Interviewer: What surface does the binder cover on its target, the VirK protein of Legionella israelensis? These are the starting sequences.

Target: MRRLVFSVFATLALSSVQADELTSFPQVANAVAKGKSIHFIFHLNQCTADYTLPRNVVSVKPNAVLLMGNSKITASDRHFTMDEPAYKGVPIYSYAKMNLDAEGHGSLRVDIMHAENYALITSHMFQCPFGKGMKVYS

Minibinder: SEKLKIYEFKLDGNRATLIVIFDPDDPDKEDEYYLQITDSNGNSSMRFLNDKEYKKVLAKALQ

This is the structural model for those sequences.
Amino acid sequence: MRRLVFSVFATLALSSVQADELTSFPQVANAVAKGKSIHFIFHLNQCTADYTLPRNVVSVKPNAVLLMGNSKITASDRHFTMDEPAYKGVPIYSYAKMNLDAEGHGSLRVDIMHAENYALITSHMFQCPFGKGMKVYS
Amino acid sequence: SEKLKIYEFKLDGNRATLIVIFDPDDPDKEDEYYLQITDSNGNSSMRFLNDKEYKKVLAKALQ
Repeated sequence: MRRLVFSVFATLALSSVQADELTSFPQVANAVAKGKSIHFIFHLNQCTADYTLPRNVVSVKPNAVLLMGNSKITASDRHFTMDEPAYKGVPIYSYAKMNLDAEGHGSLRVDIMHAENYALITSHMFQCPFGKGMKVYS
Repeated sequence: SEKLKIYEFKLDGNRATLIVIFDPDDPDKEDEYYLQITDSNGNSSMRFLNDKEYKKVLAKALQ
């Protein structure tokens, strides 16, 4: 009786994804309409706000994205953390709310809330021009 | 144009995401490297990496 030897290829599990920058509102709208994953990179030093965060970059892959009337995209995402620098050790939610219009006006709102009861601690608004302070990849 | 490359892996028992932003069409533009760490409770942090840190983290992502 001959033993069957299975050669198992030990493939390295390389989990990587590559996305291209979307540089026009129609490109973003088309990606959203097709149900593609959308990734936002905010360069906050290229945004207008009355507040400066300790971080210069915010990365968001939103879990809710809407295309409204071919003229506006809205997205949101929630993160739990105890490592927010101003609230280290305090359980909080950080909400990111993103807007992009057909004229390239991008915005980010960051709401910090107590995780226990959703009580608002603070809110920051950033105006982030599309292609500069707000970059989109899909 | 700019491209985004994302590696998802385990680093010291946490979920790690290595984010690379690069432009193959613009050789004068420096690449950007970010590391996001998410623990088992969902706590996240994100920081910039220099080239030396990037190479070390990438080696771990490819193991």

Designer: Its first strand pairs with the target strand around Val17 to Glu21, while other side chains reach target His39, Ile41, Val57 and Thr81. All structures and binding outcomes here are computed, not measured.

Interviewer: Binder Asn43 rests against target Thr81. Does asparagine 43 to tyrosine strengthen, weaken or preserve predicted binding?

Designer: Strengthens, by this estimate, so it becomes the working design. Tyr43 lies against target Asp83, Glu84 and Pro85, and its backbone hydrogen-bonds to Thr81. Binder Asn41 gains bonds to Thr81 and Met82. The broad ring probably steadies the binder against this loop.

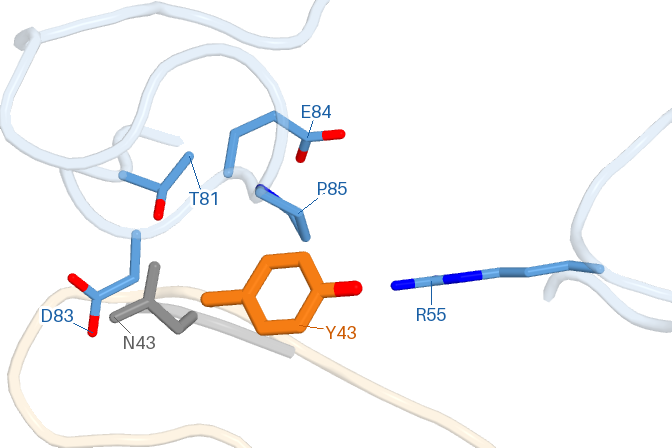
Asparagine 43 to tyrosine near target Thr81 and Asp83 to Pro85, with the old side chain gray, the new orange and target residues blue. In every panel, a dashed line is a polar contact in that particular model; only those that persist from model to model count as bonds in the text.

Interviewer: Binder Asp39 sits near the like-charged target Asp83, and Ser44 has no steady partner. What happens with aspartate 39 to asparagine plus serine 44 to isoleucine?

Designer: Predicted binding drops sharply. Ile44 reaches target His79, but binder Asn41 loses its bond to Met82, and binder Tyr34 leaves Val57. Those losses may outweigh any relief from repulsion.

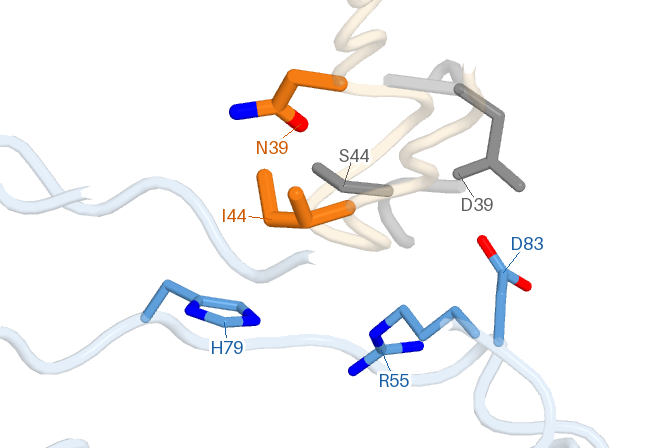
Aspartate 39 to asparagine and serine 44 to isoleucine, with target Arg55, His79 and Asp83.

Interviewer: Binder Lys3 forms a salt bridge with target Asp20, while Leu4 pairs backbones with Ala19 and touches His39, Ile41 and Tyr137. Would lysine 3 to leucine with leucine 4 to alanine mature predicted affinity?

Designer: No, it erodes severely in the model, leaving no reliable placement. Losing the charge pair, the hydrophobic bulk or both could explain it.

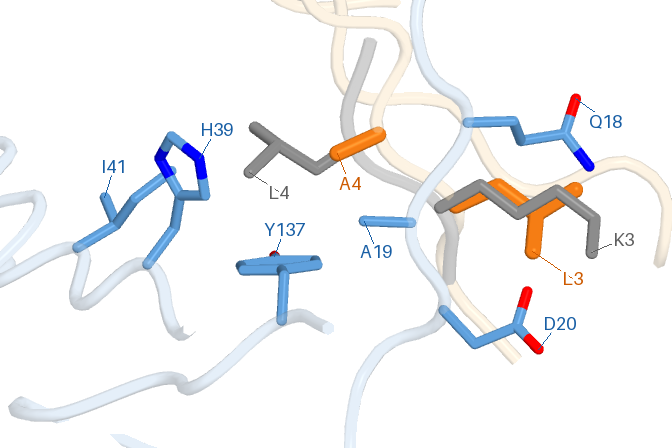
Lysine 3 to leucine and leucine 4 to alanine, with target Asp20, His39, Ile41 and Tyr137.

Interviewer: Your estimate for leucine 4 to isoleucine with tyrosine 43 to arginine, changing the residues against target His39 and Pro85?

Designer: Much weaker predicted binding. Ile4 loses His39. Arg43 forms a salt bridge with target Asp83 but leaves Glu84 and Pro85, and binder Asn41 loses its hydrogen bonds. The new charge pair apparently cannot compensate.

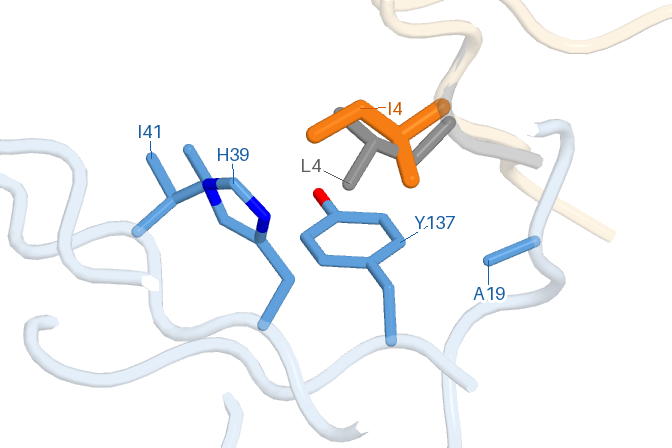
Leucine 4 to isoleucine, with target Ala19, His39, Ile41 and Tyr137.

Interviewer: Binder Glu2 contacts target Glu21, Lys135 and Tyr137, and Tyr34 touches Val57. What happens with glutamate 2 to methionine plus tyrosine 34 to isoleucine?

Designer: Binding likely stays put, and the working design stands. Met2 keeps only Glu21, while Ile34 adds target Ile41. New packing may offset the lost polar contacts.

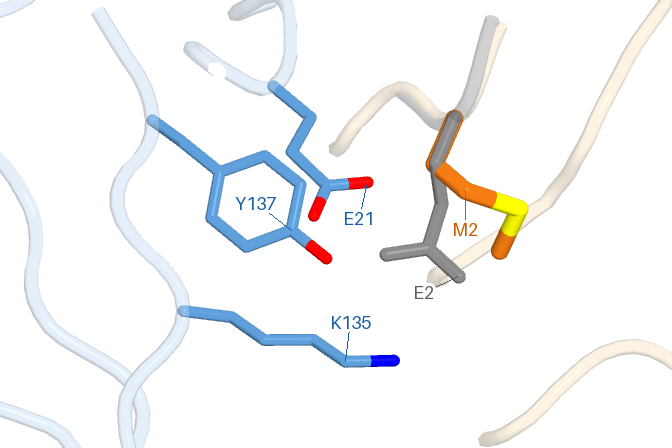
Glutamate 2 to methionine, with target Glu21, Lys135 and Tyr137.

Interviewer: Binder Asn41 and Tyr43 hold the target stretch from Thr81 to Pro85. Would asparagine 41 to methionine with tyrosine 43 to valine improve predicted affinity?

Designer: No, it is expected to fall steeply. Met41 only grazes target Phe80, and Val43 touches Phe80 and Thr81. Their hydrogen bonds vanish, suggesting that hydrophobicity alone does not suit this polar loop.

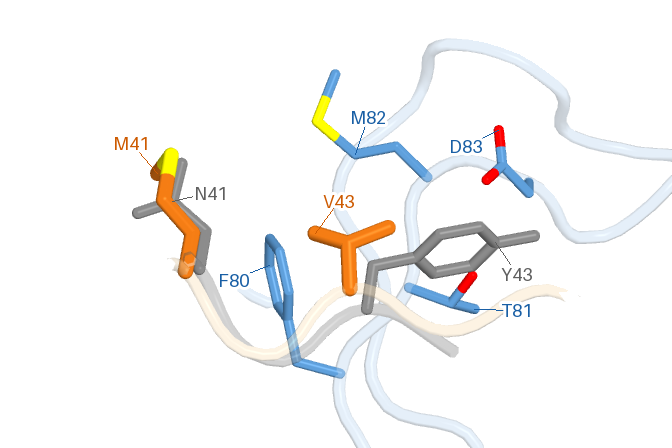
Asparagine 41 to methionine and tyrosine 43 to valine, with target Phe80 to Asp83.

Interviewer: Neither binder Ser40 nor Ser44 has a lasting contact. How do you rate serine 40 to alanine with serine 44 to isoleucine?

Designer: Stronger, by this estimate, and both carry forward. Ala40 has no steady partner, while Ile44 meets target His79 and bonds through its backbone to Arg55. That may help, though neither substitution is isolated. It also casts suspicion on Asn39 in the earlier Ile44 mutant.

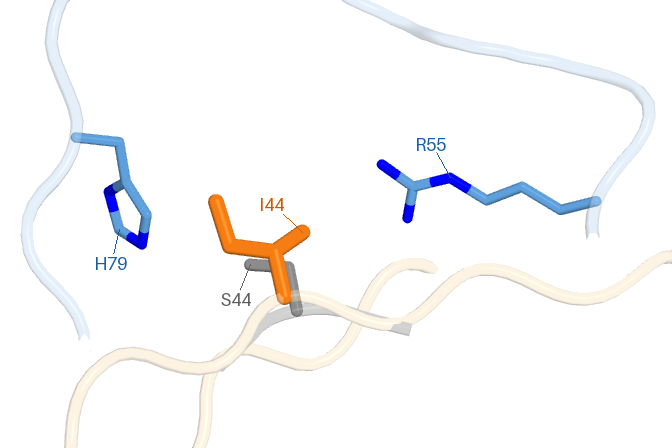
Serine 44 to isoleucine, with target Arg55 and His79.

Interviewer: Binder Gln36 brushes target Ser59, and Ile44 touches His79. What happens with glutamine 36 to arginine plus isoleucine 44 to leucine?

Designer: Binding likely goes far down. Arg36 bonds to the Ser59 backbone, but Leu44 loses its contacts and binder Asn41 its hydrogen bonds. Either substitution might shift the binder along the target loop.

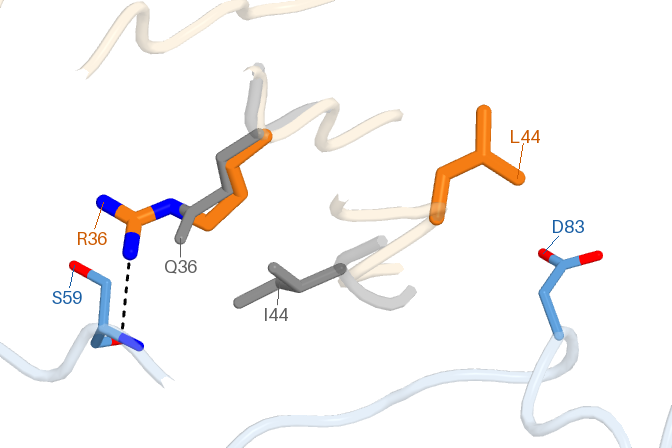
Glutamine 36 to arginine and isoleucine 44 to leucine, with target Ser59 and Asp83.

Interviewer: Binder Thr17 and Phe48 currently have no stable partners. Would threonine 17 to glutamate with phenylalanine 48 to proline mature predicted affinity?

Designer: Yes, in the model, making this the working design. Neither new residue steadily touches the target, so the contacts do not explain the gain.

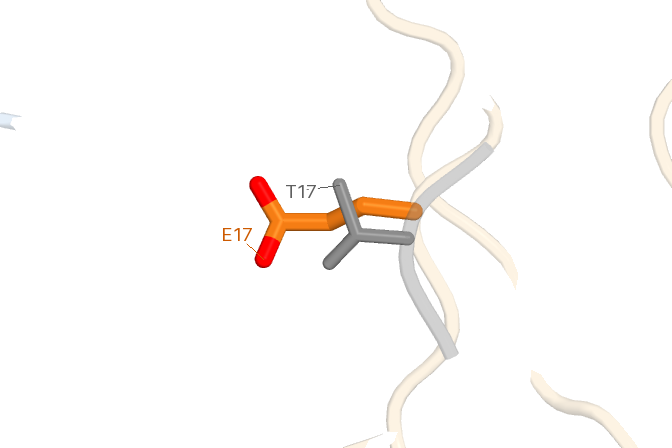
Threonine 17 to glutamate, with no target residue close enough to draw.

Interviewer: Binder Lys3 pairs with target Asp20, and Glu8 bonds backbone to backbone with Ser15. Your estimate for lysine 3 to phenylalanine with glutamate 8 to leucine?

Designer: Weaker, by this estimate. Phe3 lies against target Gln18 and Asp20 without a salt bridge, and Leu8 only skims Ser15. Both lost polar links plausibly matter.

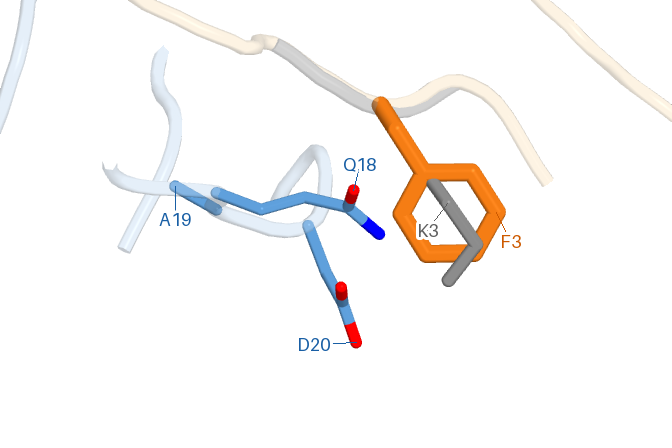
Lysine 3 to phenylalanine, with target Gln18, Ala19 and Asp20.

Interviewer: Binder Glu2 pairs with target Lys135, and Ile44 meets His79. What happens with glutamate 2 to arginine plus isoleucine 44 to tyrosine?

Designer: Binding likely goes down. Tyr44 keeps His79, but Arg2 loses target Lys135 and Tyr137. Since the Met2 mutant tolerates those losses, the positive charge or the bulkier Tyr44 may be responsible.

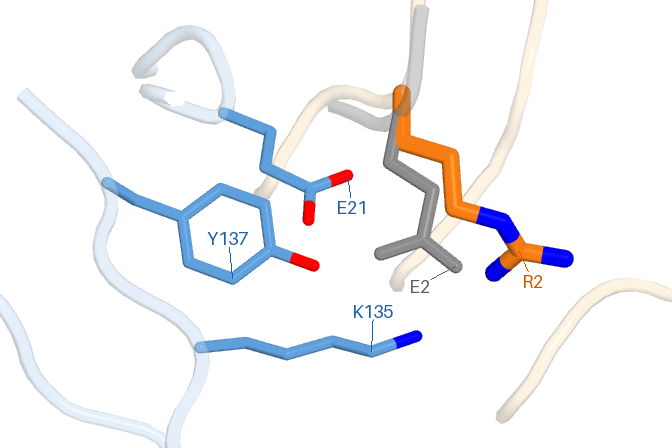
Glutamate 2 to arginine, with target Glu21, Lys135 and Tyr137.

Interviewer: Binder Leu4 nestles among target His39, Ile41 and Tyr137. Would leucine 4 to tyrosine alone raise predicted affinity?

Designer: No, it falls heavily in the model, with no trustworthy binding arrangement. The ring probably does not fit leucine's space.

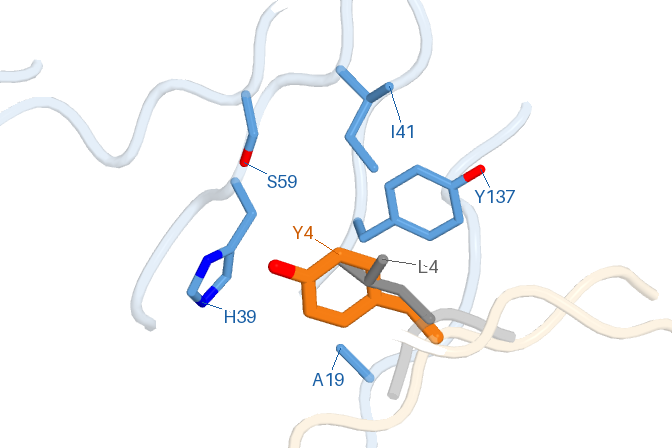
Leucine 4 to tyrosine, with target His39, Ile41 and Tyr137.

Interviewer: Binder Phe22 grazes target Gln18. How do you rate phenylalanine 22 to isoleucine together with leucine 4 to phenylalanine in that same pocket?

Designer: Far weaker by prediction, again without a dependable placement. This fits a shape problem at position 4, though Ile22 may contribute.

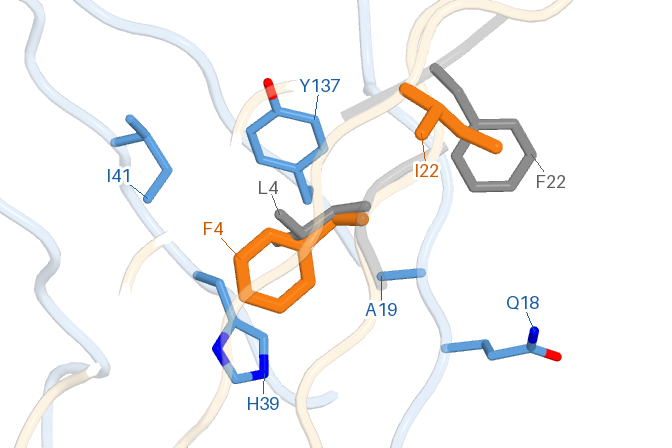
Leucine 4 to phenylalanine and phenylalanine 22 to isoleucine, with target Gln18, His39, Ile41 and Tyr137.

Interviewer: What happens with just leucine 4 to tryptophan at that site?

Designer: Binding likely plunges, and no convincing complex emerges. The double ring presumably crowds the pocket and disturbs the adjoining strand pairing.

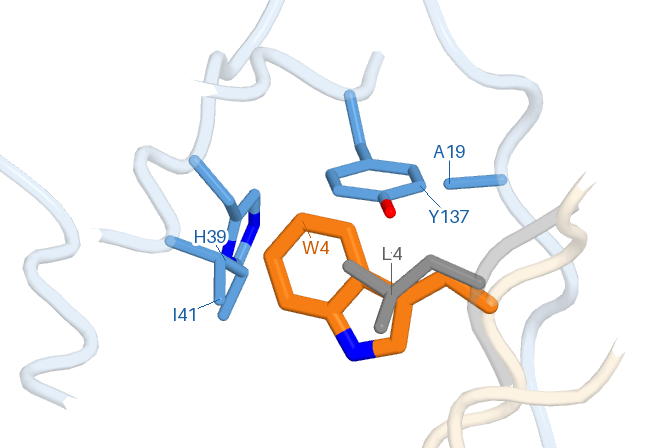
Leucine 4 to tryptophan, with target Ala19, His39, Ile41 and Tyr137.

Interviewer: Binder Leu4 and Ile6 pair backbones with target Ala19 and Val17. Would leucine 4 to serine with isoleucine 6 to valine mature predicted affinity?

Designer: No, it erodes greatly in the model. Both backbone pairings survive, but Ser4 loses target His39 and Ile41. Strand pairing seems insufficient without a well-filled pocket.

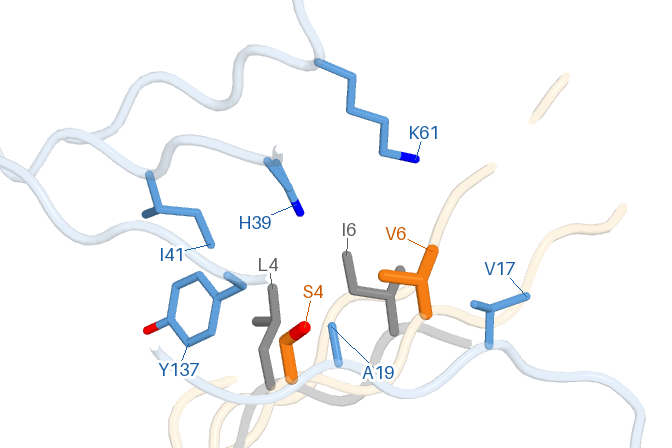
Leucine 4 to serine and isoleucine 6 to valine, with target Val17, Ala19, His39, Ile41 and Tyr137.

Interviewer: Your estimate for leucine 4 to isoleucine with tyrosine 43 to lysine, again at the pocket and the target's Asp83 loop?

Designer: Weaker, by this estimate. Ile4 again misses target His39, while Lys43 keeps Thr81 and Asp83 but loses Glu84 and Pro85. Poorer shape matching at either site could account for it.

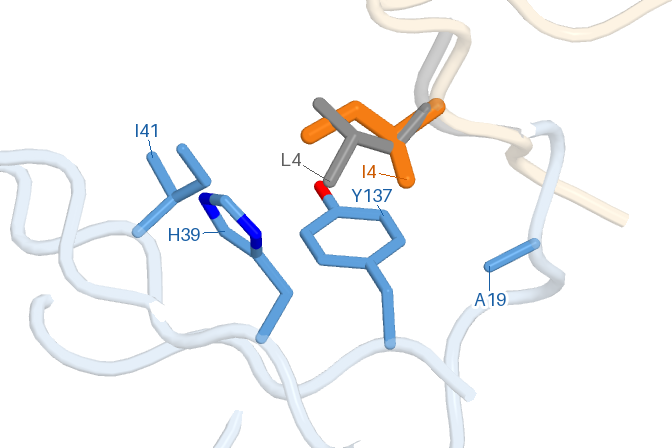
Leucine 4 to isoleucine, with target Ala19, His39, Ile41 and Tyr137.

Interviewer: Binder Asn41 bonds to target Thr81, Met82 and Asp83, while Tyr43 extends to Pro85. What happens with asparagine 41 to tyrosine plus tyrosine 43 to asparagine?

Designer: Binding likely goes down. Tyr41 only brushes the loop, and Asn43 bonds to Thr81 and Asp83 without reaching Pro85. The ring's location appears to matter.

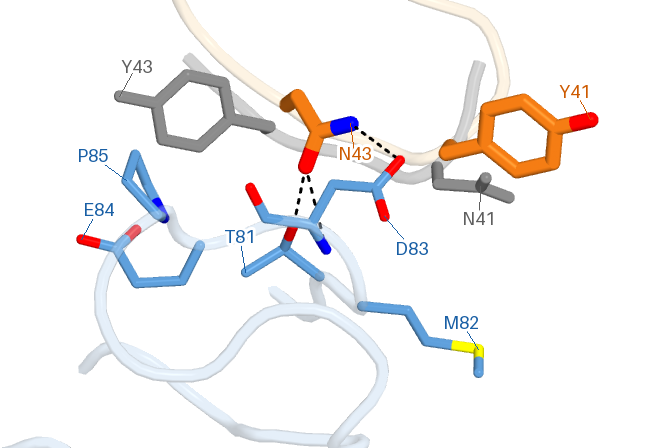
Asparagine 41 to tyrosine and tyrosine 43 to asparagine, with target Thr81 to Pro85.

Interviewer: Which design comes out best overall?

Designer: The one carrying Glu17, Ala40, Tyr43, Ile44 and Pro48. It has a confidently modelled interface and far better predicted binding than the start.

Final minibinder: SEKLKIYEFKLDGNRAELIVIFDPDDPDKEDEYYLQITDANGYISMRPLNDKEYKKVLAKALQ

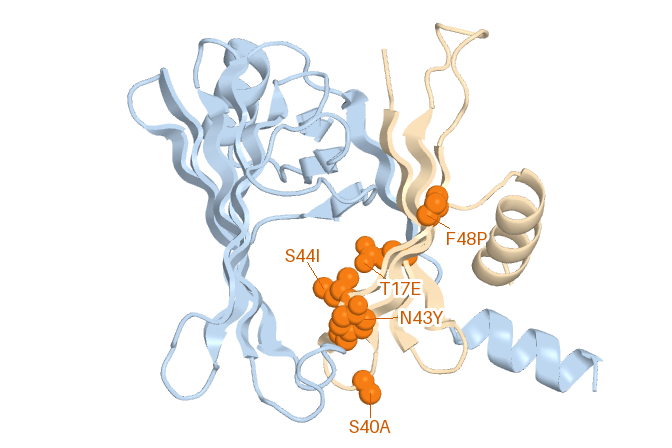
The whole complex, with the target pale blue, the binder pale orange and changed side chains as orange spheres.

Interviewer: So what does this target want from a binder?

Designer: The predictions favor a strand paired along target Ser15 to Glu21, with binder Leu4 fitted against His39, Ile41 and Tyr137, and Lys3 facing Asp20. At the target's Thr81 to Pro85 stretch, they favor hydrogen-bonding asparagine at binder position 41 and broad tyrosine at 43, with Ile44 against target His79. Binder positions 2 and 34 look more tolerant. The models argue against aromatic or small residues at position 4, and against giving up Tyr43 or Asn41's hydrogen bonds for a charge pair or hydrophobic contact.